# Recognition of a strand and its surroundings on an Edwardsiella phosphotransferase

An exposed β-strand poses a twofold chemical problem: its backbone offers hydrogen bonds that almost any sequence could make, so selectivity must come from the side chains around it. On this Edwardsiella phosphotransferase, those include aromatic rings, aliphatic groups and charges, which a 93-residue minibinder must accommodate together. Every structure and binding effect described here is a computational prediction, not a measurement.

Target sequence: MWGSIGAARGGRCGWGAAAGLGPTCYGTVDGWLLAGWLPGETLAPGALSMAQLAALVVRLHRLPPRLTSRSLRRYCAAYWAQLAPERRGFLAQRVHQRWQRRREPRPLKLALLHMDIHDGNLIGADGAVGLIDWEYAASGDIALDLAALSRNYALDGAGRAELVAAYCRQGGYRDAARLLQQLNRWLGWVDYMAWLWFELRWQQTQQPIYRRQADVLLRNLTQ

Starting binder: MKYTIQRVSKEDPEYKKAMETIENAEKNKRFVLKDAFGNQVEVYVYLIGGKLHMTVIADDQATLNLVDMRLARKAMEVLLKDKDFRKFFGIKD

Predicted starting complex, target first:
């Protein structure tokens, strides 16, 4: 789906602004999202507690899911197709084929997902918190957004349980045990997608940090 | 409507002067252009002497090269159609 993001983003990027969560969206121009500036300062690392992060995500997921859900398998297949042959070695091929044959978890509840929540995308102003970098937003399973957030914050099992408990206490979902199980099922899919994203960034920029991140994720995915 | 476009990177010696010009303008407003790969540039639109100007600012030259004059002009044309943008800059229908 990344290949058609430009067309879908024209209709999607205004959702953050409508909810008071993100900047005004003016549309796309040749594949570039044109947005307003969200006033405020990027929050310091660790500025939000798990409860505050959960509250933000519950607010996001209360928006109507007007976008169709798209398969992460298809996203990853599109990324894979863009990789140069030298990055498609034996190990990469095995991981890609294995995940392409896996069944995605069935959604527990569809919502508008941000997919890239981390400290660098949190803007604070006047006691409120907003989100930037909406280019990966899509409709999908609420647990997928929580899984992506969990990886961005490097949460262990206890941290993921805490996040889910806070999310449920704030009315995001009624069954914390089920949501946690679903979140854990999505973790591998998040890693698979992130691996391919870092491979493409390496290919495009030649920055060593992206290659190192891709190599780490590939190793983890072979286990 | 007539306007100018400038493209500058933070690495350019002209960057500080460009920002000073924006900050001293009658009105200015900041925007962002982002692509699907996380590249982004800042876009300032500002009013001096009743004329609109746009300055596109990138962190480095490589990023600036991704946003040519054609893309910058298309972005300005999108902004010029927005009702709130037109109201902010005093552009009559």
């Amino acid at each position: 789906m990344w290949g058609s993001i430009g067309a879908a983003r024209g209709g999607r990027c205004g959702w953050g602004a409508a909810a008071g969560l993100g900047p005004t969206c003016y549309g796309t121009v040749d594949g570039w999202l044109l947005a307003g500036w969200l006033p405020g300062e990027t929050l310091a690392p660790g500025a939000l507690s798990m409860a505050q992060l959960a509250a933000l995500v519950v607010r996001l997921h209360r928006l109507p899911p007007r976008l169709t859900s798209r398969s992460l398998r298809r996203y990853c297949a599109a990324y894979w197709a863009q990789l140069a042959p030298e990055r498609r070695g034996f190990l990469a091929q095995r991981v890609h084929q294995r995940w392409q044959r896996r069944r995605e978890p069935r959604p527990l509840k569809l919502a508008l997902l941000h997919m890239d929540i981390h400290d660098g995308n949190l803007i604070g102003a006047d006691g409120a918190v907003g989100l930037i970098d909406w280019e990966y937003a899509a409709s999908g399973d609420i647990a997928l957004d929580l899984a992506a957030l969990s990886r961005n914050y490097a949460l262990d099992g206890a941290g993921r349980a805490e996040l889910v408990a806070a999310y449920c206490r704030q009315g995001g979902y009624r069954d914390a045990a089920r949501l946690l199980q679903q979140l854990n099922r999505w973790l591998g899919w998040v890693d698979y997608m992130a691996w391919l994203w870092f491979e493409l960034r390496w290919q495009q920029t030649q920055q060593p940090i992206y290659r190192r991140q891709a190599d780490v994720l590939l190793r983890n995915l072979t286990q | 409507m007539k306007y100018t476009i400038q493209r500058v990177s933070k690495e350019d010696p002209e960057y500080k002067k460009a920002m000073e010009t924006i900050e001293n303008a009658e009105k200015n407003k900041r925007f962002v252009l982002k692509d699907a790969f996380g590249n982004q540039v800042e876009v300032y639109v500002y009013l001096i002497g009743g004329k609109l100007h746009m300055t596109v600012i990138a962190d480095d030259q490589a990023t600036l090269n991704l946003v040519d004059m054609r893309l910058a002009r298309k972005a300005m044309e999108v902004l010029l159609k927005d009702k709130d943008f037109r109201k902010f800059f005093g552009i009559k229908d």

The binder's second strand pairs with the target strand that carries Leu33 and Ala35. The following loop reaches the target's Tyr136 and Arg201, while the binder's third helix covers the target's Tyr26, Val29 and Leu34. Each candidate is made from the running best, initially the starting binder, and compared with it.

(1) Changing the binder's phenylalanine 31 to leucine is predicted to be neutral. From the pairing strand, leucine packs against the target's Tyr26 and Ala35 just as the ring does, while binder Val32 shifts from target Trp37 to Ala35. An aliphatic group appears sufficient here. The substitution is not kept.

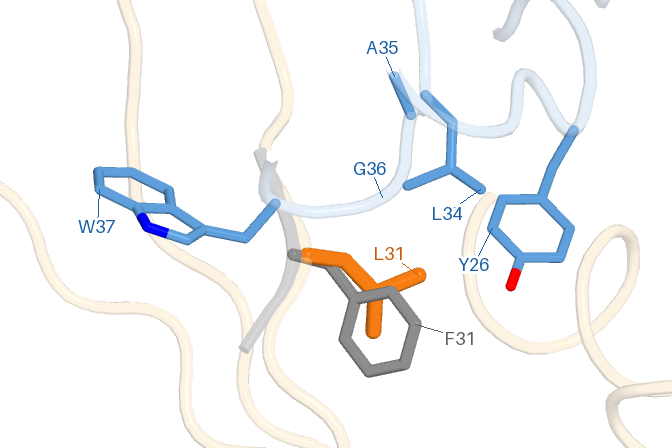
Phenylalanine 31 to leucine near the target's Tyr26 and Ala35, with the old side chain gray, the new one orange and target residues blue. In every panel, a dashed line is a polar contact in that particular model; only those that persist from model to model count as bonds in the text.

(2) With arginine 30 to glutamine and aspartate 35 to glutamine, the candidate underperforms badly in silico and is discarded. In the running best, these strand residues rest on the target's Trp37 and Trp32, respectively. The candidate yields no reliable bound arrangement, so its contacts cannot be read, and neither substitution can be singled out.

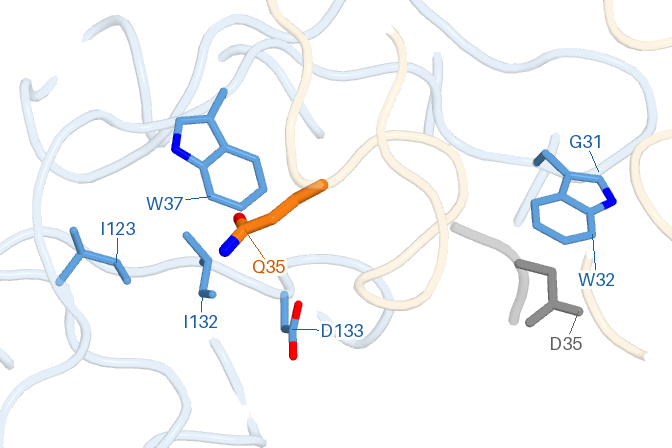
Aspartate 35 to glutamine, overlaid on the earlier design's pose, near the target's Trp32 and Asp133.

(3) Arginine 30 to glycine, on its own, lowers computed binding. The backbone hydrogen bond to the target's Trp37 survives, but the packing against that residue disappears. Arginine's long side chain probably provides useful cover for the indole, and glycine may also loosen the strand. Arginine stays.

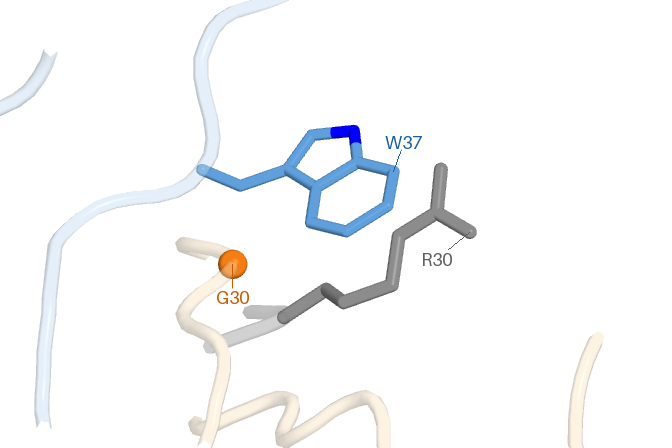
Arginine 30 to glycine beside the target's Trp37.

(4) Computed binding holds level on changing lysine 34 to isoleucine. This strand residue gives up its salt bridge to the target's Asp133, but packs against Asp133 and Glu135 and keeps its backbone bond to target Leu33. Elsewhere, binder Ala75 gains contact with target Leu34, and binder Phe37 loses its backbone bond to target Arg201. The salt bridge seems dispensable, or its loss is offset. The running best is unchanged.

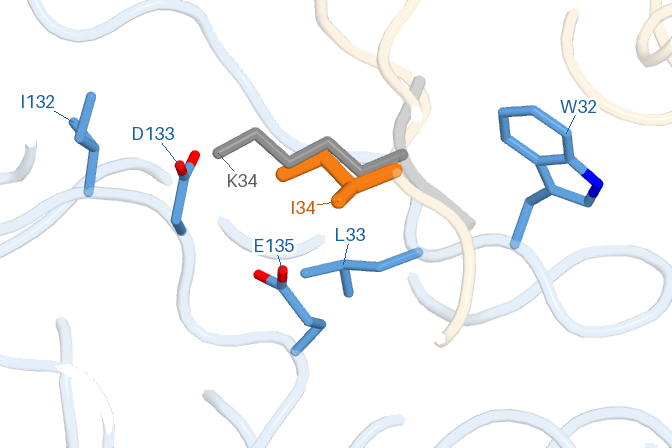
Lysine 34 to isoleucine near the target's Leu33, Asp133 and Glu135.

(5) Arginine 70 to histidine, in the binder's third helix, makes no appreciable difference in silico. Both side chains merely graze the target's Asp30, so there is probably little interaction to lose. Histidine is not adopted.

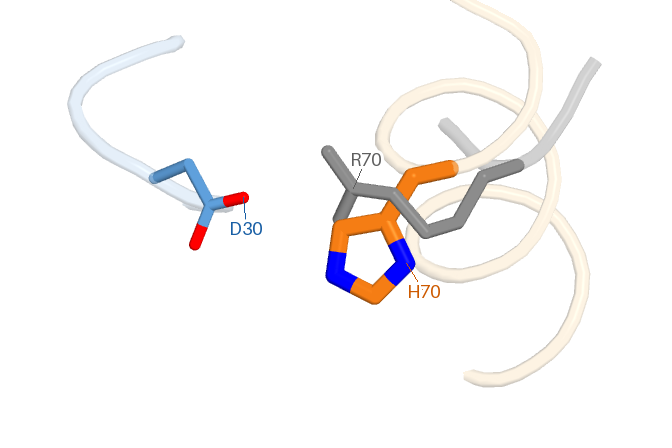
Arginine 70 to histidine near the target's Asp30.

(6) The pairing of phenylalanine 31 to tyrosine with lysine 34 to arginine is predicted to be neutral. Tyrosine retains the packing on the target's Tyr26 and Ala35. Arginine preserves the salt bridge to target Asp133 and also reaches Glu135. Both substitutions conserve the original chemistry, and neither is carried forward.

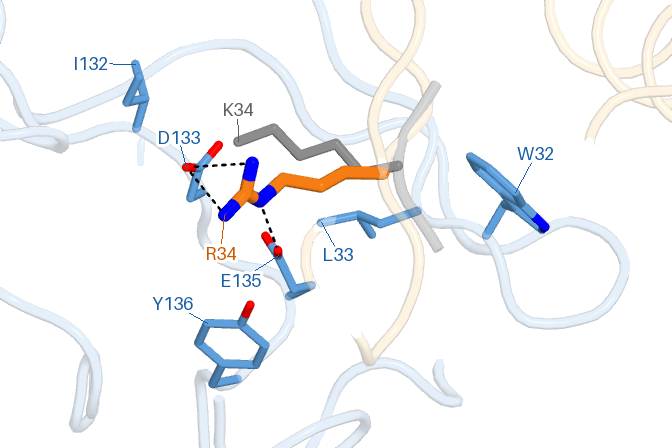
Lysine 34 to arginine near the target's Asp133, Glu135 and Tyr136.

(7) Arginine 30 to lysine leaves computed binding about where it was. Lysine still lies against the target's Trp37, although the backbone bond to that residue is absent from this model, and binder Val32 moves from Trp37 to Ala35. Set beside the glycine result, this suggests that side-chain cover matters more than the particular cationic group. The starting binder remains the running best.

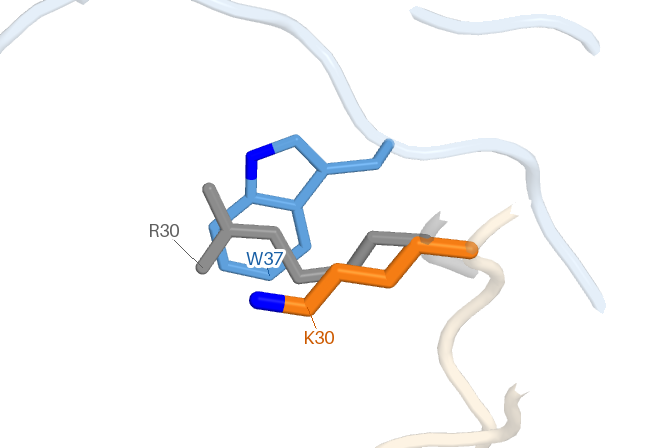
Arginine 30 to lysine beside the target's Trp37.

(8) Taken alone, lysine 34 to arginine performs on a par with the running best in silico. The guanidinium forms salt bridges with the target's Asp133 and Glu135, where lysine engages only Asp133. The extra pairing may be cancelled by the cost of stripping water from the charges. Lysine is retained.

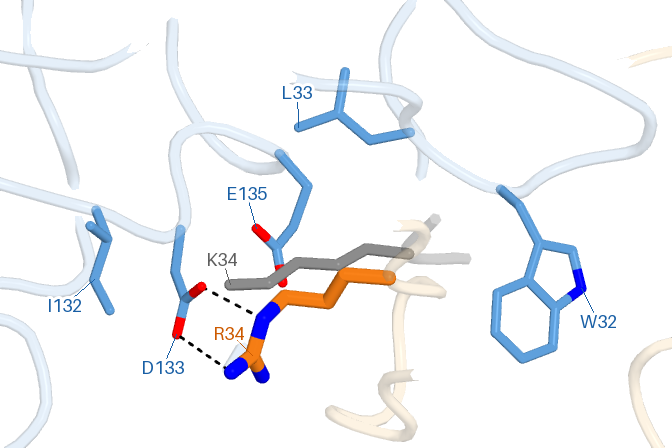
Lysine 34 to arginine facing the target's Asp133 and Glu135.

(9) Lysine 34 to phenylalanine together with aspartate 35 to isoleucine is predicted to be severely deleterious. The original residues meet the target's Asp133 and Trp32, respectively, but the hydrophobic pair gives no trustworthy model of the complex and is rejected. Binder Asp35 is also replaced in candidate 2, which casts suspicion on that position, though both candidates carry another substitution.

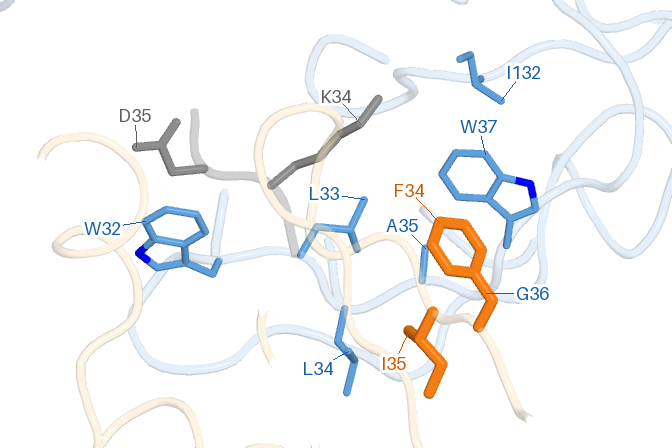
Lysine 34 to phenylalanine and aspartate 35 to isoleucine, overlaid on the earlier design's pose, along the target's Trp32, Leu33 and Leu34.

(10) A candidate combining arginine 30 to lysine with phenylalanine 37 to asparagine outperforms the running best in silico. Lys30 keeps arginine's contacts with the target's Trp37. In the binder's loop, phenylalanine packs on the target's Arg201 and Gln204; asparagine relinquishes the Arg201 packing, keeps the backbone bond to it and adds a hydrogen bond to target Gln82. The backbones of binder Ala36 and Gly38 gain bonds to target Tyr79 and Arg201, respectively. Since lysine alone is neutral, asparagine is the likelier cause, its small amide perhaps letting the loop settle among polar partners. Both substitutions enter the new running best.

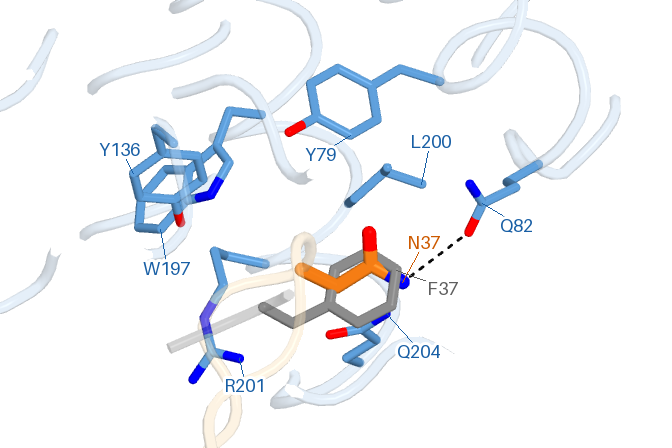
Phenylalanine 37 to asparagine among the target's Tyr79, Gln82, Arg201 and Gln204.

(11) On changing valine 32 to tryptophan, computed binding goes up. The strand's backbone bond to the target's Ala35 persists, while the side chain now packs on target Trp37 instead of Ala35. Binder Gly38 also gains a backbone bond to target Tyr136. A broad indole plausibly covers the target's ring better than valine can. This candidate becomes the running best.

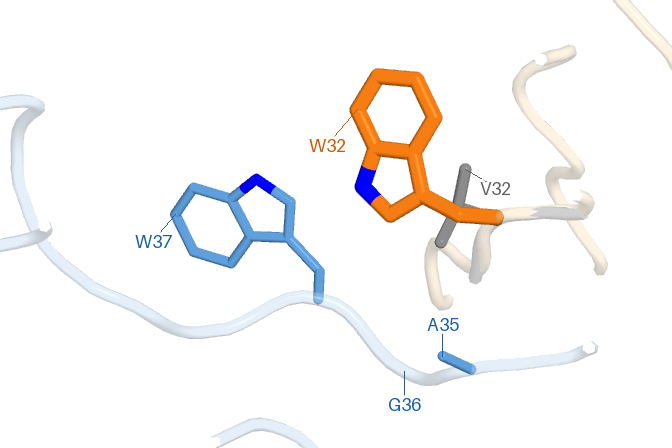
Valine 32 to tryptophan near the target's Ala35 and Trp37.

(12) The binder's tryptophan 32 to methionine is predicted to be deleterious. Methionine keeps the backbone bond to the target's Ala35 and still touches its Trp37, though binder Ala36 loses contact with target Met1. A flexible chain is presumably a poorer partner for an indole than another flat ring. Tryptophan stays.

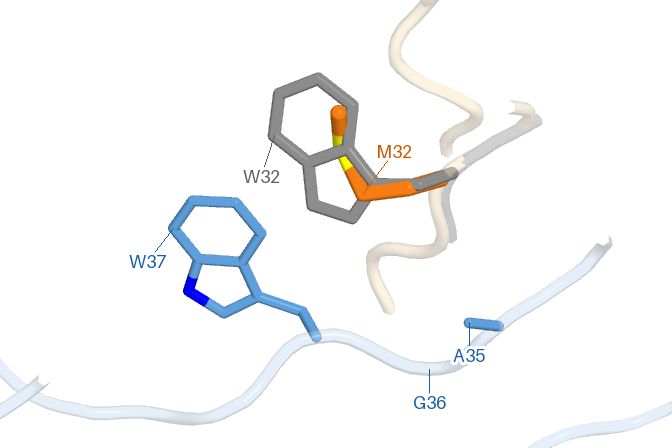
Binder tryptophan 32 to methionine near the target's Ala35 and Trp37.

(13) With the binder's tryptophan 32 changed to serine, computed binding goes down. The same target partners remain, Ala35 and Trp37, and binder Ala36 even gains a backbone bond to target Tyr136. The contacts alone do not explain the decline, but serine has far less surface to bury. It is not kept.

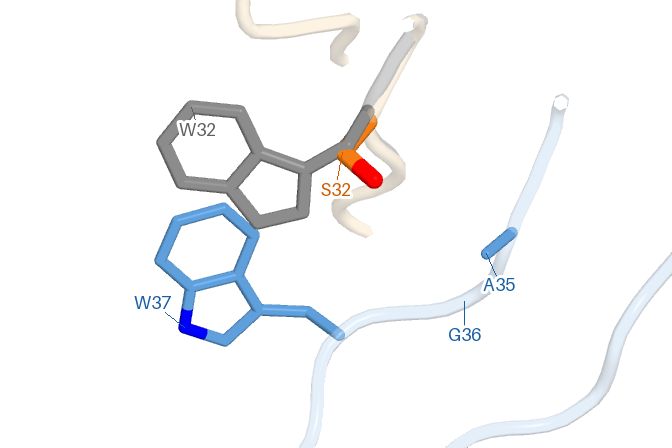
Binder tryptophan 32 to serine near the target's Ala35 and Trp37.

(14) Leucine 71 to glutamine underperforms in silico. From the binder's third helix, leucine packs against the target's Val29, Asp30 and Trp32; glutamine retains only Asp30. Binder Lys74 also loses its packing on that aspartate, and binder Ala36 its contact with target Met1. A polar amide appears ill suited to this largely hydrophobic patch, and leucine is retained.

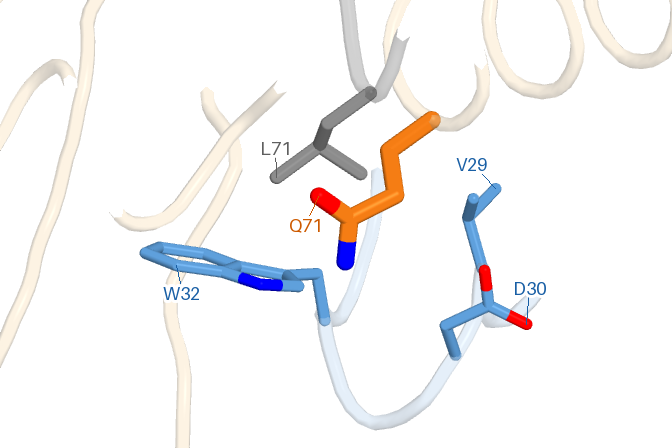
Leucine 71 to glutamine near the target's Val29, Asp30 and Trp32.

(15) Computed binding falls when the binder's leucine 33 becomes tryptophan. Both residues pack from the pairing strand onto the target's Trp32 and Leu34. Binder Val41 gains contact with target Trp32, but binder Ala36 and Lys74 lose their packing on target Met1 and Asp30, respectively. The larger ring may displace its neighbours slightly. The running best stands.

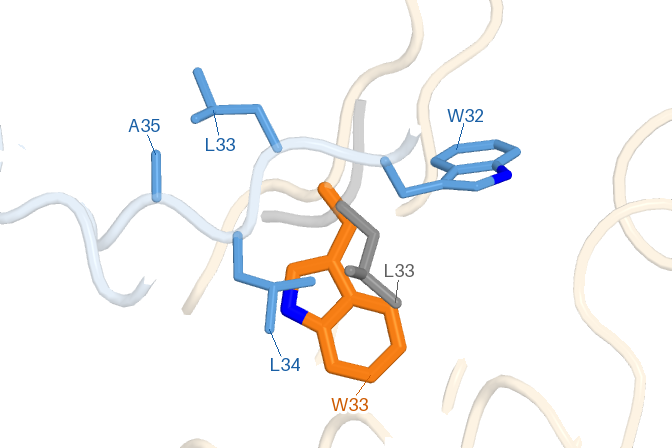
Binder leucine 33 to tryptophan against the target's Trp32 and Leu34.

(16) Glutamine 40 to glutamate, combined with aspartate 82 to arginine, is predicted to be deleterious. Gln40, in the binder's third strand, only brushes the target's Trp32 and Asp133, whereas glutamate places a negative charge near that aspartate. At loop position 82, both side chains pack on target Tyr26. Repulsion is a plausible explanation, but the substitutions are not tested separately. Both are dropped.

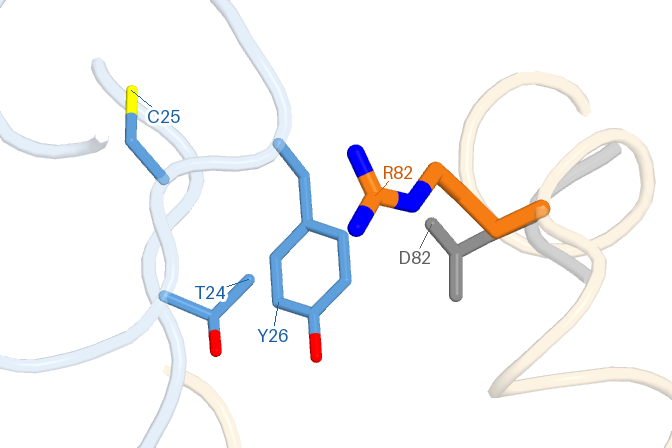
Aspartate 82 to arginine near the target's Cys25 and Tyr26.

(17) Asparagine 37 to tyrosine with arginine 70 to histidine underperforms in silico and is set aside. Tyrosine packs on the target's Tyr79, Gln82 and Leu200 and keeps the backbone bond to Arg201, but forfeits the hydrogen bond to Gln82. Binder Ala36 also loses contact with target Met1. Neither residue at position 70 holds a steady contact, and histidine there is neutral in candidate 5, so tyrosine is the more probable cause.

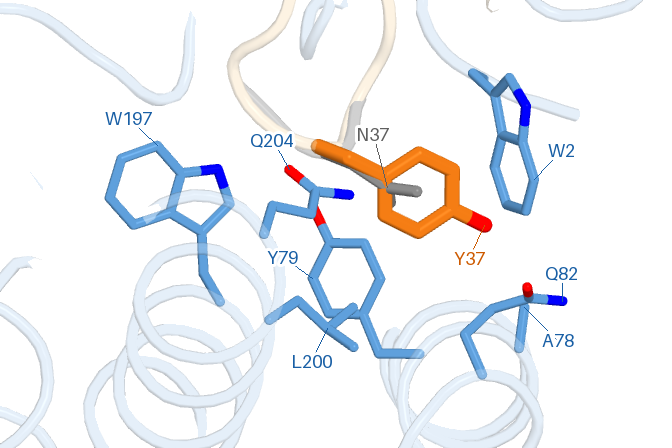
Asparagine 37 to tyrosine among the target's Tyr79, Gln82, Leu200 and Gln204.

The best design overall is candidate 11, carrying arginine 30 to lysine, valine 32 to tryptophan and phenylalanine 37 to asparagine. It far outperforms the starting binder in silico, and its interface is modelled with confidence.

Final binder: MKYTIQRVSKEDPEYKKAMETIENAEKNKKFWLKDANGNQVEVYVYLIGGKLHMTVIADDQATLNLVDMRLARKAMEVLLKDKDFRKFFGIKD

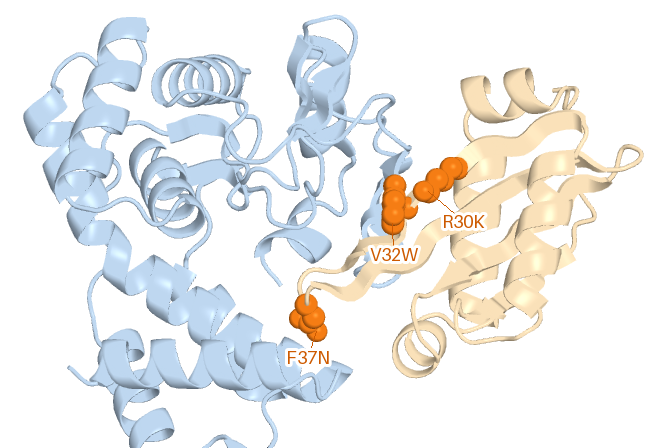
The final complex, with the target pale blue, the binder pale orange and side chains that differ from the start as orange spheres.

For this target, the predictions favor a binder strand paired through its backbone with the target's Leu33 and Ala35. The target's Trp37 is best served by tryptophan at binder position 32, with a long side chain, lysine or arginine, at position 30. In the binder's loop, asparagine at 37 appears preferable to an aromatic ring, bonding to target Gln82 while the nearby backbone engages target Tyr79, Tyr136 and Arg201. Leucines at binder positions 33 and 71 suit the hydrophobic surface around target Trp32. Binder positions 31, 34 and 70 are more tolerant, and an added salt bridge from 34 brings no computed gain.

The predictions argue against glycine at binder position 30, smaller residues at 32, tryptophan at 33 and glutamine at 71. More tentatively, since the evidence comes from paired substitutions, they favor keeping binder Asp35 and avoiding a negative charge at position 40, beside the target's Asp133.